Researcher: The target is acylphosphatase from a candidate division Zixibacteria bacterium.

Target sequence: MSSVGAELKIEGFVQGVGYRYFCLNRARNLGLKGWVKNNPDSSVSVLAEGDRGAIESLIAELKAGPSSAVINNVTIKWLKISGQFSDFKVTF

Starting antibody Fv: VH: QVQLQESGPGLVKPSETLSLTCTVSGGFTHDYVWSWIRQPPGKGLEWIGYILYSGKTNYNPSLKSRVTISVDTSKKQFSLKLSSVTAADTAVYYCARTDDGLPGGALDIWGQGTMVTVSS VL: QSALTQPASVSGSPGQSITISCTGTSSDVRNFDYVSWYQQHPGKAPKFMIYDVSKRPSGVSNRFSGSKSGNTASLTISGLQAEDEADYYCSSFGSGFTIAFGGGTKLTVL

In silico complex, binder last:
Amino acid sequence: MSSVGAELKIEGFVQGVGYRYFCLNRARNLGLKGWVKNNPDSSVSVLAEGDRGAIESLIAELKAGPSSAVINNVTIKWLKISGQFSDFKVTF
Amino acid sequence: QVQLQESGPGLVKPSETLSLTCTVSGGFTHDYVWSWIRQPPGKGLEWIGYILYSGKTNYNPSLKSRVTISVDTSKKQFSLKLSSVTAADTAVYYCARTDDGLPGGALDIWGQGTMVTVSS
Amino acid sequence: QSALTQPASVSGSPGQSITISCTGTSSDVRNFDYVSWYQQHPGKAPKFMIYDVSKRPSGVSNRFSGSKSGNTASLTISGLQAEDEADYYCSSFGSGFTIAFGGGTKLTVL
Repeated sequence: MSSVGAELKIEGFVQGVGYRYFCLNRARNLGLKGWVKNNPDSSVSVLAEGDRGAIESLIAELKAGPSSAVINNVTIKWLKISGQFSDFKVTF
Repeated sequence: QVQLQESGPGLVKPSETLSLTCTVSGGFTHDYVWSWIRQPPGKGLEWIGYILYSGKTNYNPSLKSRVTISVDTSKKQFSLKLSSVTAADTAVYYCARTDDGLPGGALDIWGQGTMVTVSS
Repeated sequence: QSALTQPASVSGSPGQSITISCTGTSSDVRNFDYVSWYQQHPGKAPKFMIYDVSKRPSGVSNRFSGSKSGNTASLTISGLQAEDEADYYCSSFGSGFTIAFGGGTKLTVL
């Protein structure tokens, strides 16, 4: 039972392919809190908080991505949990 | 509320370039994908291509050699240029938006469309 | 050929239910996960009716429902009304991150 945070940056062809919706569904199914957003540089950023094992599962799913996406790189920064989130949302 | 409006010449001569602009009233951000679609008279819808806020594009392979889509984020506009037109390019042209937080390229907001006729 | 196949026309009487099919016709159509449906009245722009197979955007009547079985998506219209007479298009991603439309189905209300 180790609750942590992670900040992810996903690079590739990851906008215009349903990636944020893919992330939202997986994160919610895993009980994670936080957000996912598109960045102006064509990458996607994710903040996830919750059980470390659940976050590791999310990272694995995001490296695969939806069939429409091409993932070139995933950068991971582990963080202390903030406790500020009550849900997982697409943000802007 | 978001509205899209197509503008440009309604008549284009064969072999010339069709040029259209879509003006967006409302949110114009990297959360959206901007598409052009056309519909020849009495026929179905054909997706031409889309552009992201970053300027990254993706085109219908059947048109790719003749299509350029560009974006002007400061004017909240994106544009279509289709080169070397023939009568087969006569169609109603629509611009449309995808909310990239929704799956699958769903086109949630459409312009009214503008008819472009290719005729000598 | 369109990567998505729809019947050219369907018809029904007021109050009945009708179903319009949309079938993927190529193995390179990406797993057919993201189906959307559009309604188009003559002379008008298409209207966003269904996304993600079965979800209705705000303001769309619950008489419109979507489903999928295998490589075939379906739009069902219950309690058919005269104003439902229109062309209906399905859409999904094709290969190379492209949007594909079906050929369209003309619905006639008799």

Modeller: All structures and binding effects here are computed estimates that only experiments could confirm.

Researcher: Numbering each chain sequentially, with H: and L: for the antibody's heavy and light chains and no prefix for the target, what does L:F97P do? This CDR-L3 phenylalanine rests against F13, V17, S68, A69 and V70.

Modeller: It is predicted to be advantageous and is carried forward. Proline only grazes V17 and S68, so contacts don't explain the gain; it may stiffen the loop in a useful shape.

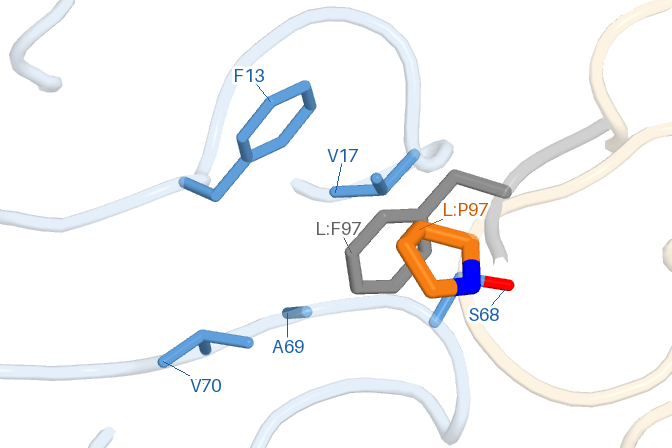
L:F97P, with the old side chain gray, the new one orange, and target residues F13, V17, S68, A69 and V70 blue. Throughout, dashed lines are the polar contacts of just the one model drawn; some don't hold up in repeat predictions, and the text doesn't count them.

Researcher: In CDR-L2, L:K55 hydrogen-bonds to Y21. What about L:K55R?

Modeller: The mutation is predicted to be neutral, so lysine stays. Arginine also bonds to Y21, suggesting that either long, basic side chain can serve.

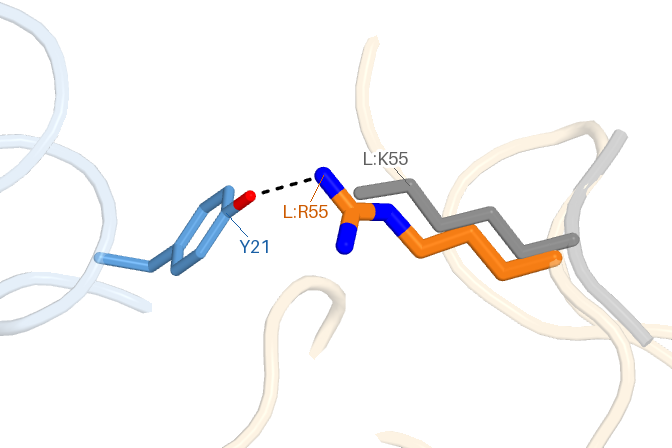
L:K55R beside target residue Y21.

Researcher: H:P103L replaces a CDR-H3 proline lying against Y21. How does it fare?

Modeller: It comes out far ahead in the prediction and joins the best design so far. Leucine hardly reaches Y21, but H:D100 gains contact with G16 and a hydrogen bond to the V17 backbone while losing its bond to N38. H:D31 trades its salt bridge with R20 for a backbone hydrogen bond. Removing proline's constraint probably lets CDR-H3 settle better against the target loop.

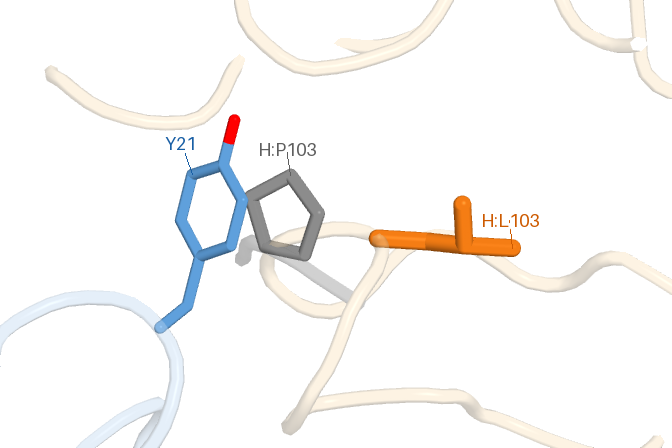
H:P103L beside target residue Y21.

Researcher: H:Y50 in CDR-H2 now touches G16 and hydrogen-bonds to its backbone. What happens with H:Y50K?

Modeller: It is predicted to be tolerated, without improvement, and is not kept. Lysine preserves the hydrogen bond while H:V33 picks up the G16 contact, so the aromatic ring seems dispensable.

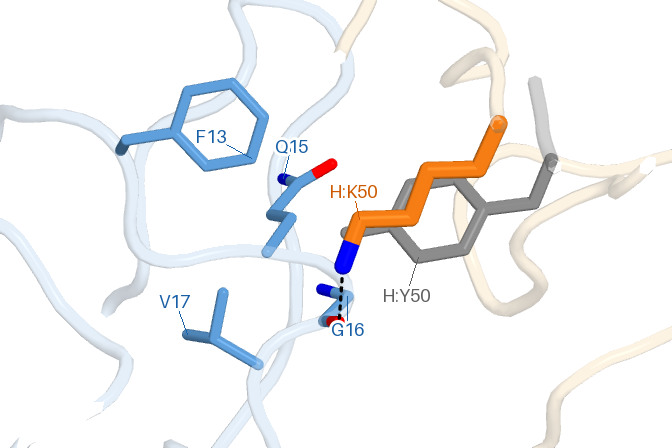
H:Y50K with target residues F13, Q15, G16 and V17.

Researcher: And H:G101S? This CDR-H3 glycine shares a backbone-to-backbone hydrogen bond with Y21.

Modeller: That is expected to hurt, so glycine stays. Serine meets R20 and V90, but the Y21 bond disappears and H:H30 loses contacts with N38 and N39. A side chain here may nudge the antibody out of position.

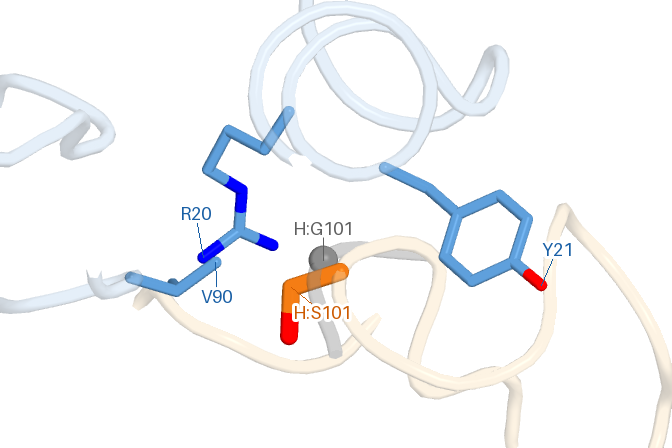
H:G101S with target residues R20, Y21 and V90.

Researcher: H:L52 in CDR-H2 leans on Q15. What does H:L52R give?

Modeller: It falls far behind in the prediction and is dropped. Arginine still touches Q15 and adds a hydrogen bond to its backbone, while H:L102 loses F92. Accommodating a long, charged group may cost more than that bond returns.

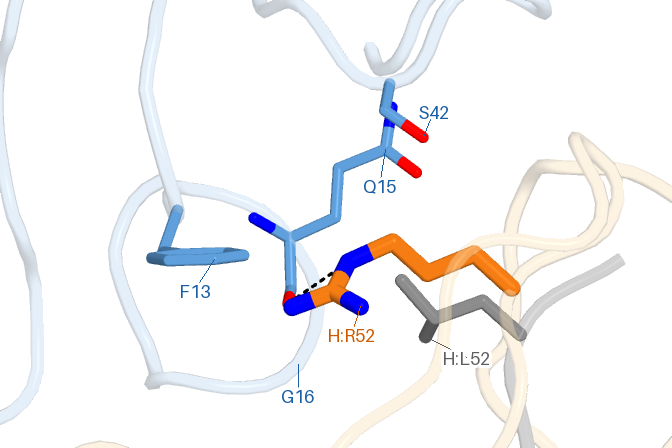
H:L52R with target residues F13, Q15, G16 and S42.

Researcher: What about H:G104R, at a CDR-H3 glycine that just brushes Y21?

Modeller: It is predicted to be severely damaging and is discarded. Arginine lies against Y21, but H:G101 loses its bond to that residue, H:D100 its packing with G18, and H:L102 its contact with V90. The added bulk probably displaces the loop.

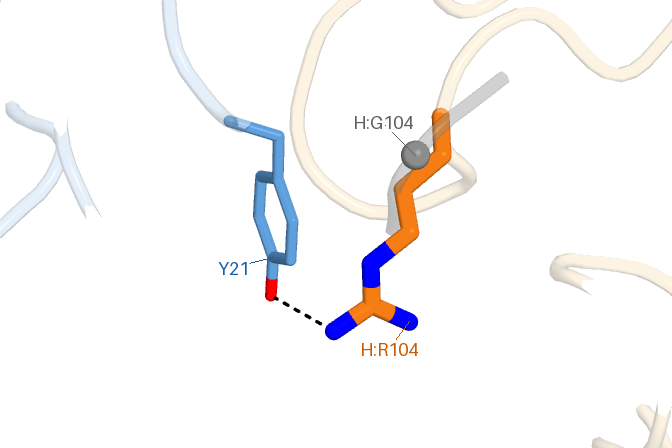
H:G104R beside target residue Y21.

Researcher: L:D52 in CDR-L2 touches Y21 and hydrogen-bonds to it. How does L:D52P compare?

Modeller: It is predicted to be beneficial and becomes part of the best design so far. Y21 now bonds to the backbones of L:P52 and L:D33, giving up its bonds with L:K55 and H:G101. Perhaps an uncharged neighbour suits the tyrosine ring better, since a carboxylate is costly to shield from water.

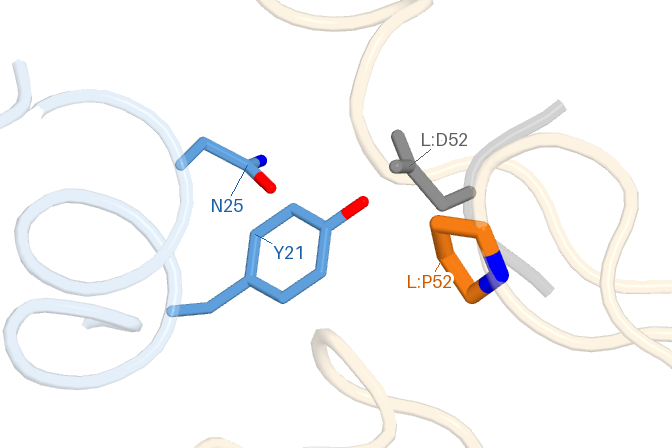
L:D52P with target residues Y21 and N25.

Researcher: L:S95 in CDR-L3 has no lasting contact with the target. What does L:S95K do?

Modeller: It comes out level in the prediction, so serine remains. Lysine finds no stable partner either and probably faces solvent. L:Y34 gains contact with G18 and the L:G96 backbone bonds to S68, with no evident benefit.

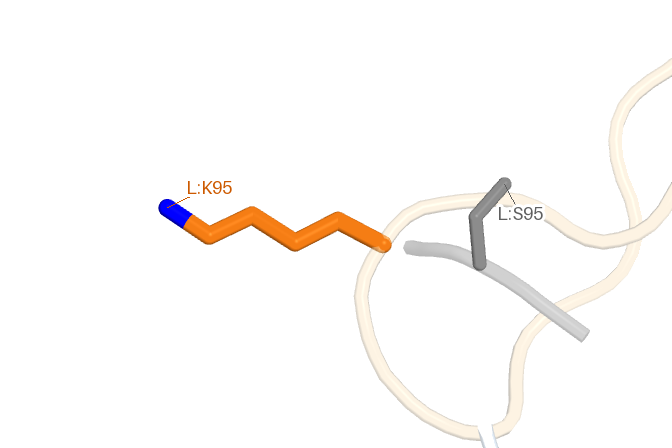
L:S95K, with the old binder overlaid on the new pose and no target residue near enough to draw.

Researcher: H:H30 in CDR-H1 sits against N38, N39 and P40 and hydrogen-bonds with N38. What follows from H:H30G?

Modeller: The mutation is predicted to be deleterious and is left out. Glycine keeps only a glancing contact with N38. Histidine's ring, both flat and polar, likely anchors this patch through packing and hydrogen bonding together.

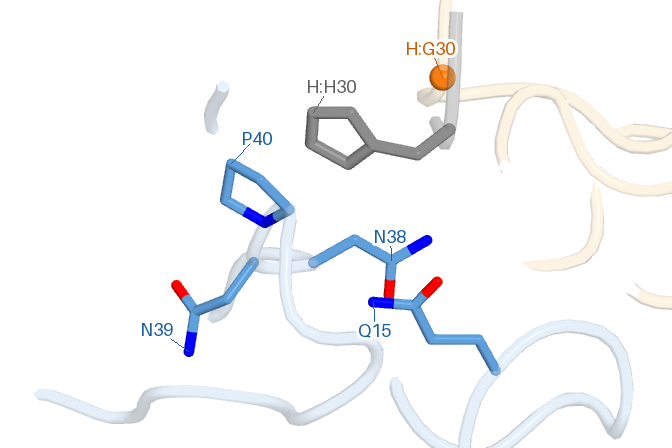
H:H30G with target residues Q15, N38, N39 and P40.

Researcher: H:D100 in CDR-H3 hydrogen-bonds to the backbone of G16, V17 and G18 and forms a salt bridge with R20. What about H:D100N?

Modeller: It is expected to hurt badly, so aspartate stays. The variant cannot be placed reliably on the target, leaving its contacts unknown. A carboxylate can accept hydrogen bonds from successive backbone NH groups while pairing with arginine. Asparagine is similar in size but neutral, and swaps an acceptor for a donor, which probably spoils that arrangement.

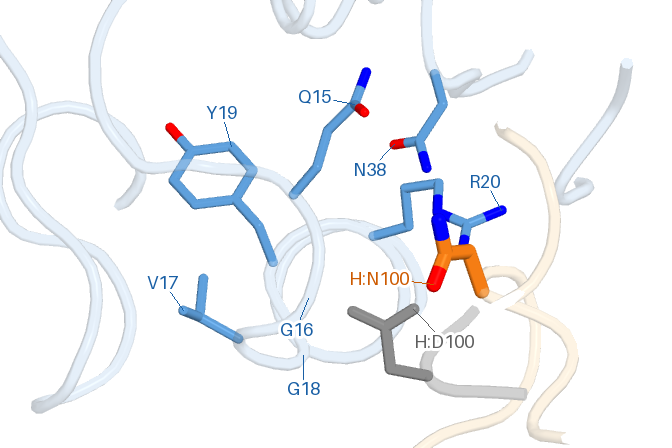
H:D100N overlaid on the earlier design's pose, with target residues Q15 through R20 and N38.

Researcher: Its neighbour H:D99 only skims R20. How does the trial of H:D99G go?

Modeller: It lands far behind in the prediction and is not adopted. Glycine makes no consistent target contact, and H:D100 loses its bonds to V17 and G18. H:D99 may therefore hold its neighbour in position, a job that flexible glycine would do poorly.

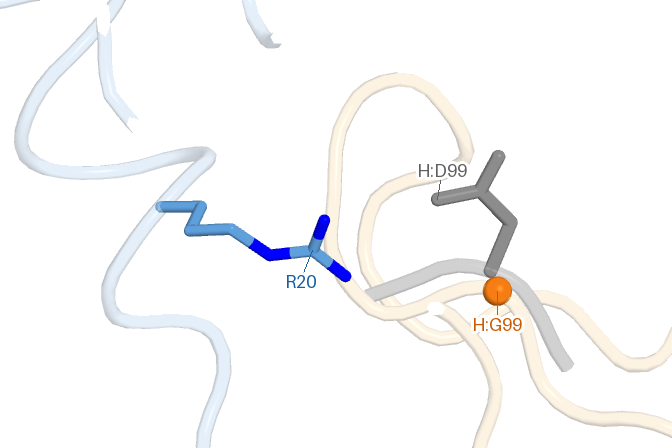
H:D99G beside target residue R20.

Researcher: In the best design so far, H:G101 lightly touches R20, Y21 and V90. What does H:G101D do?

Modeller: It is predicted to be strongly deleterious and is set aside. Aspartate forms a salt bridge with R20, yet Y21 loses its bonds to L:D33 and L:P52. As with serine, making room for a side chain seems to disturb contacts elsewhere, despite the complementary charge.

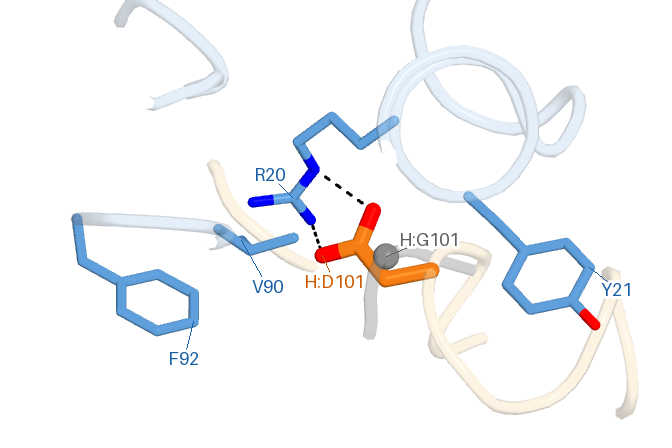
H:G101D with target residues R20, Y21, V90 and F92.

Researcher: And L:P52I, where the proline's backbone bonds to Y21?

Modeller: That is predicted to be neutral, so proline is retained. Isoleucine packs against Y21 in place of the backbone bonds from this position and L:D33. Since the two nonpolar residues fare alike, the earlier gain may owe more to removing aspartate than to proline itself.

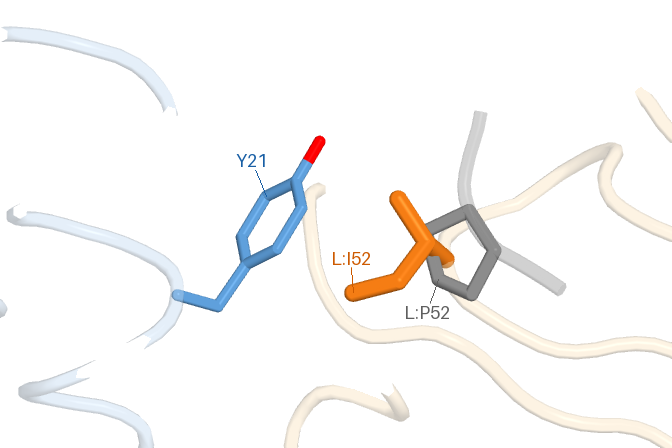
L:P52I beside target residue Y21.

Researcher: What happens with H:G101T, at the glycine bordering R20, Y21 and V90?

Modeller: It is predicted to be highly damaging, and glycine again stays. Threonine presses on R20 and V90, while L:D33 loses its Y21 bond and H:Y50 its packing with G16. Together with serine and aspartate, this suggests the position needs glycine's small size or backbone freedom.

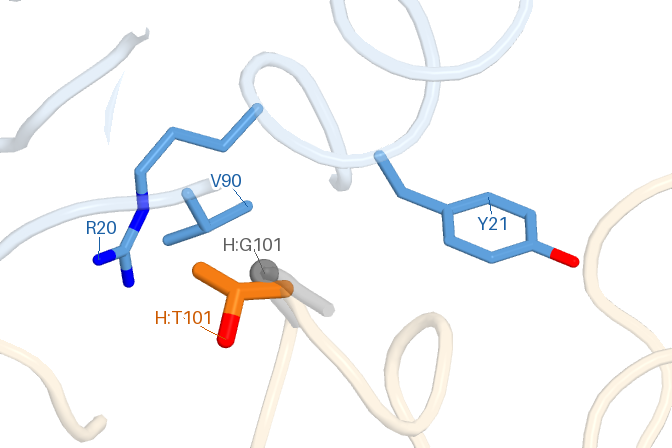
H:G101T with target residues R20, Y21 and V90.

Researcher: L:Y34 in CDR-L1 rests on Y21. How does L:Y34R fare?

Modeller: It comes out behind in the prediction, so tyrosine is kept. Arginine still contacts Y21, but the bond from L:D33 to Y21 goes. An aromatic ring probably positions the target's tyrosine better than a flexible, charged chain does.

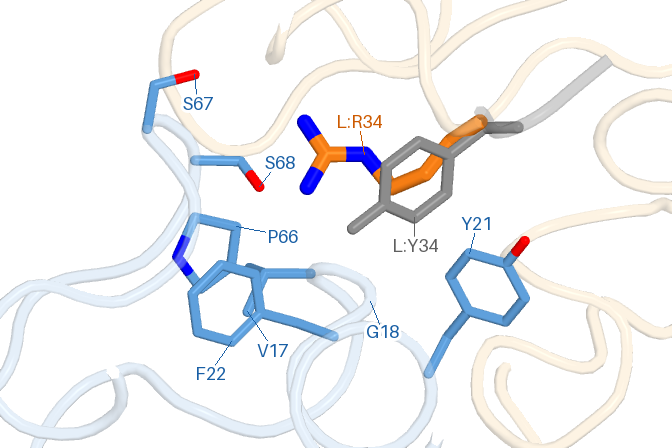
L:Y34R with target residues V17, G18, Y21, F22, P66, S67 and S68.

Researcher: Which design is best overall?

Modeller: The one carrying H:P103L/L:D52P/L:F97P, which comes out far ahead of the start in the prediction and has a confidently modelled interface.

Final sequences: VH: QVQLQESGPGLVKPSETLSLTCTVSGGFTHDYVWSWIRQPPGKGLEWIGYILYSGKTNYNPSLKSRVTISVDTSKKQFSLKLSSVTAADTAVYYCARTDDGLLGGALDIWGQGTMVTVSS VL: QSALTQPASVSGSPGQSITISCTGTSSDVRNFDYVSWYQQHPGKAPKFMIYPVSKRPSGVSNRFSGSKSGNTASLTISGLQAEDEADYYCSSFGSGPTIAFGGGTKLTVL

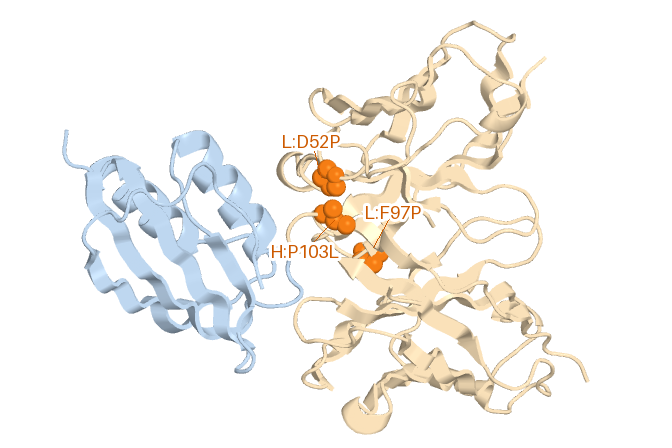
The whole final complex, with the target pale blue, the antibody pale orange and the side chains of H:P103L/L:D52P/L:F97P as orange spheres.

Researcher: What does this target want from a binder?

Modeller: The predictions favor an aspartate at H:100 that engages the G16 to G18 backbone and R20, apparently supported by H:D99, glycines at H:101 and H:104, and leucine rather than proline at H:103. Around it, they favor histidine at H:30 against N38 to P40, leucine at H:52 against Q15, and tyrosine at L:34 with a nonpolar residue at L:52 beside Y21. At L:97, compact proline is preferred to phenylalanine.

They argue against neutralizing H:D100, reducing H:H30 or H:D99 to glycine, adding a side chain at H:101, or placing arginine at H:52, H:104 or L:34. An extra hydrogen bond or salt bridge is not expected to help if making it unsettles the surrounding interface.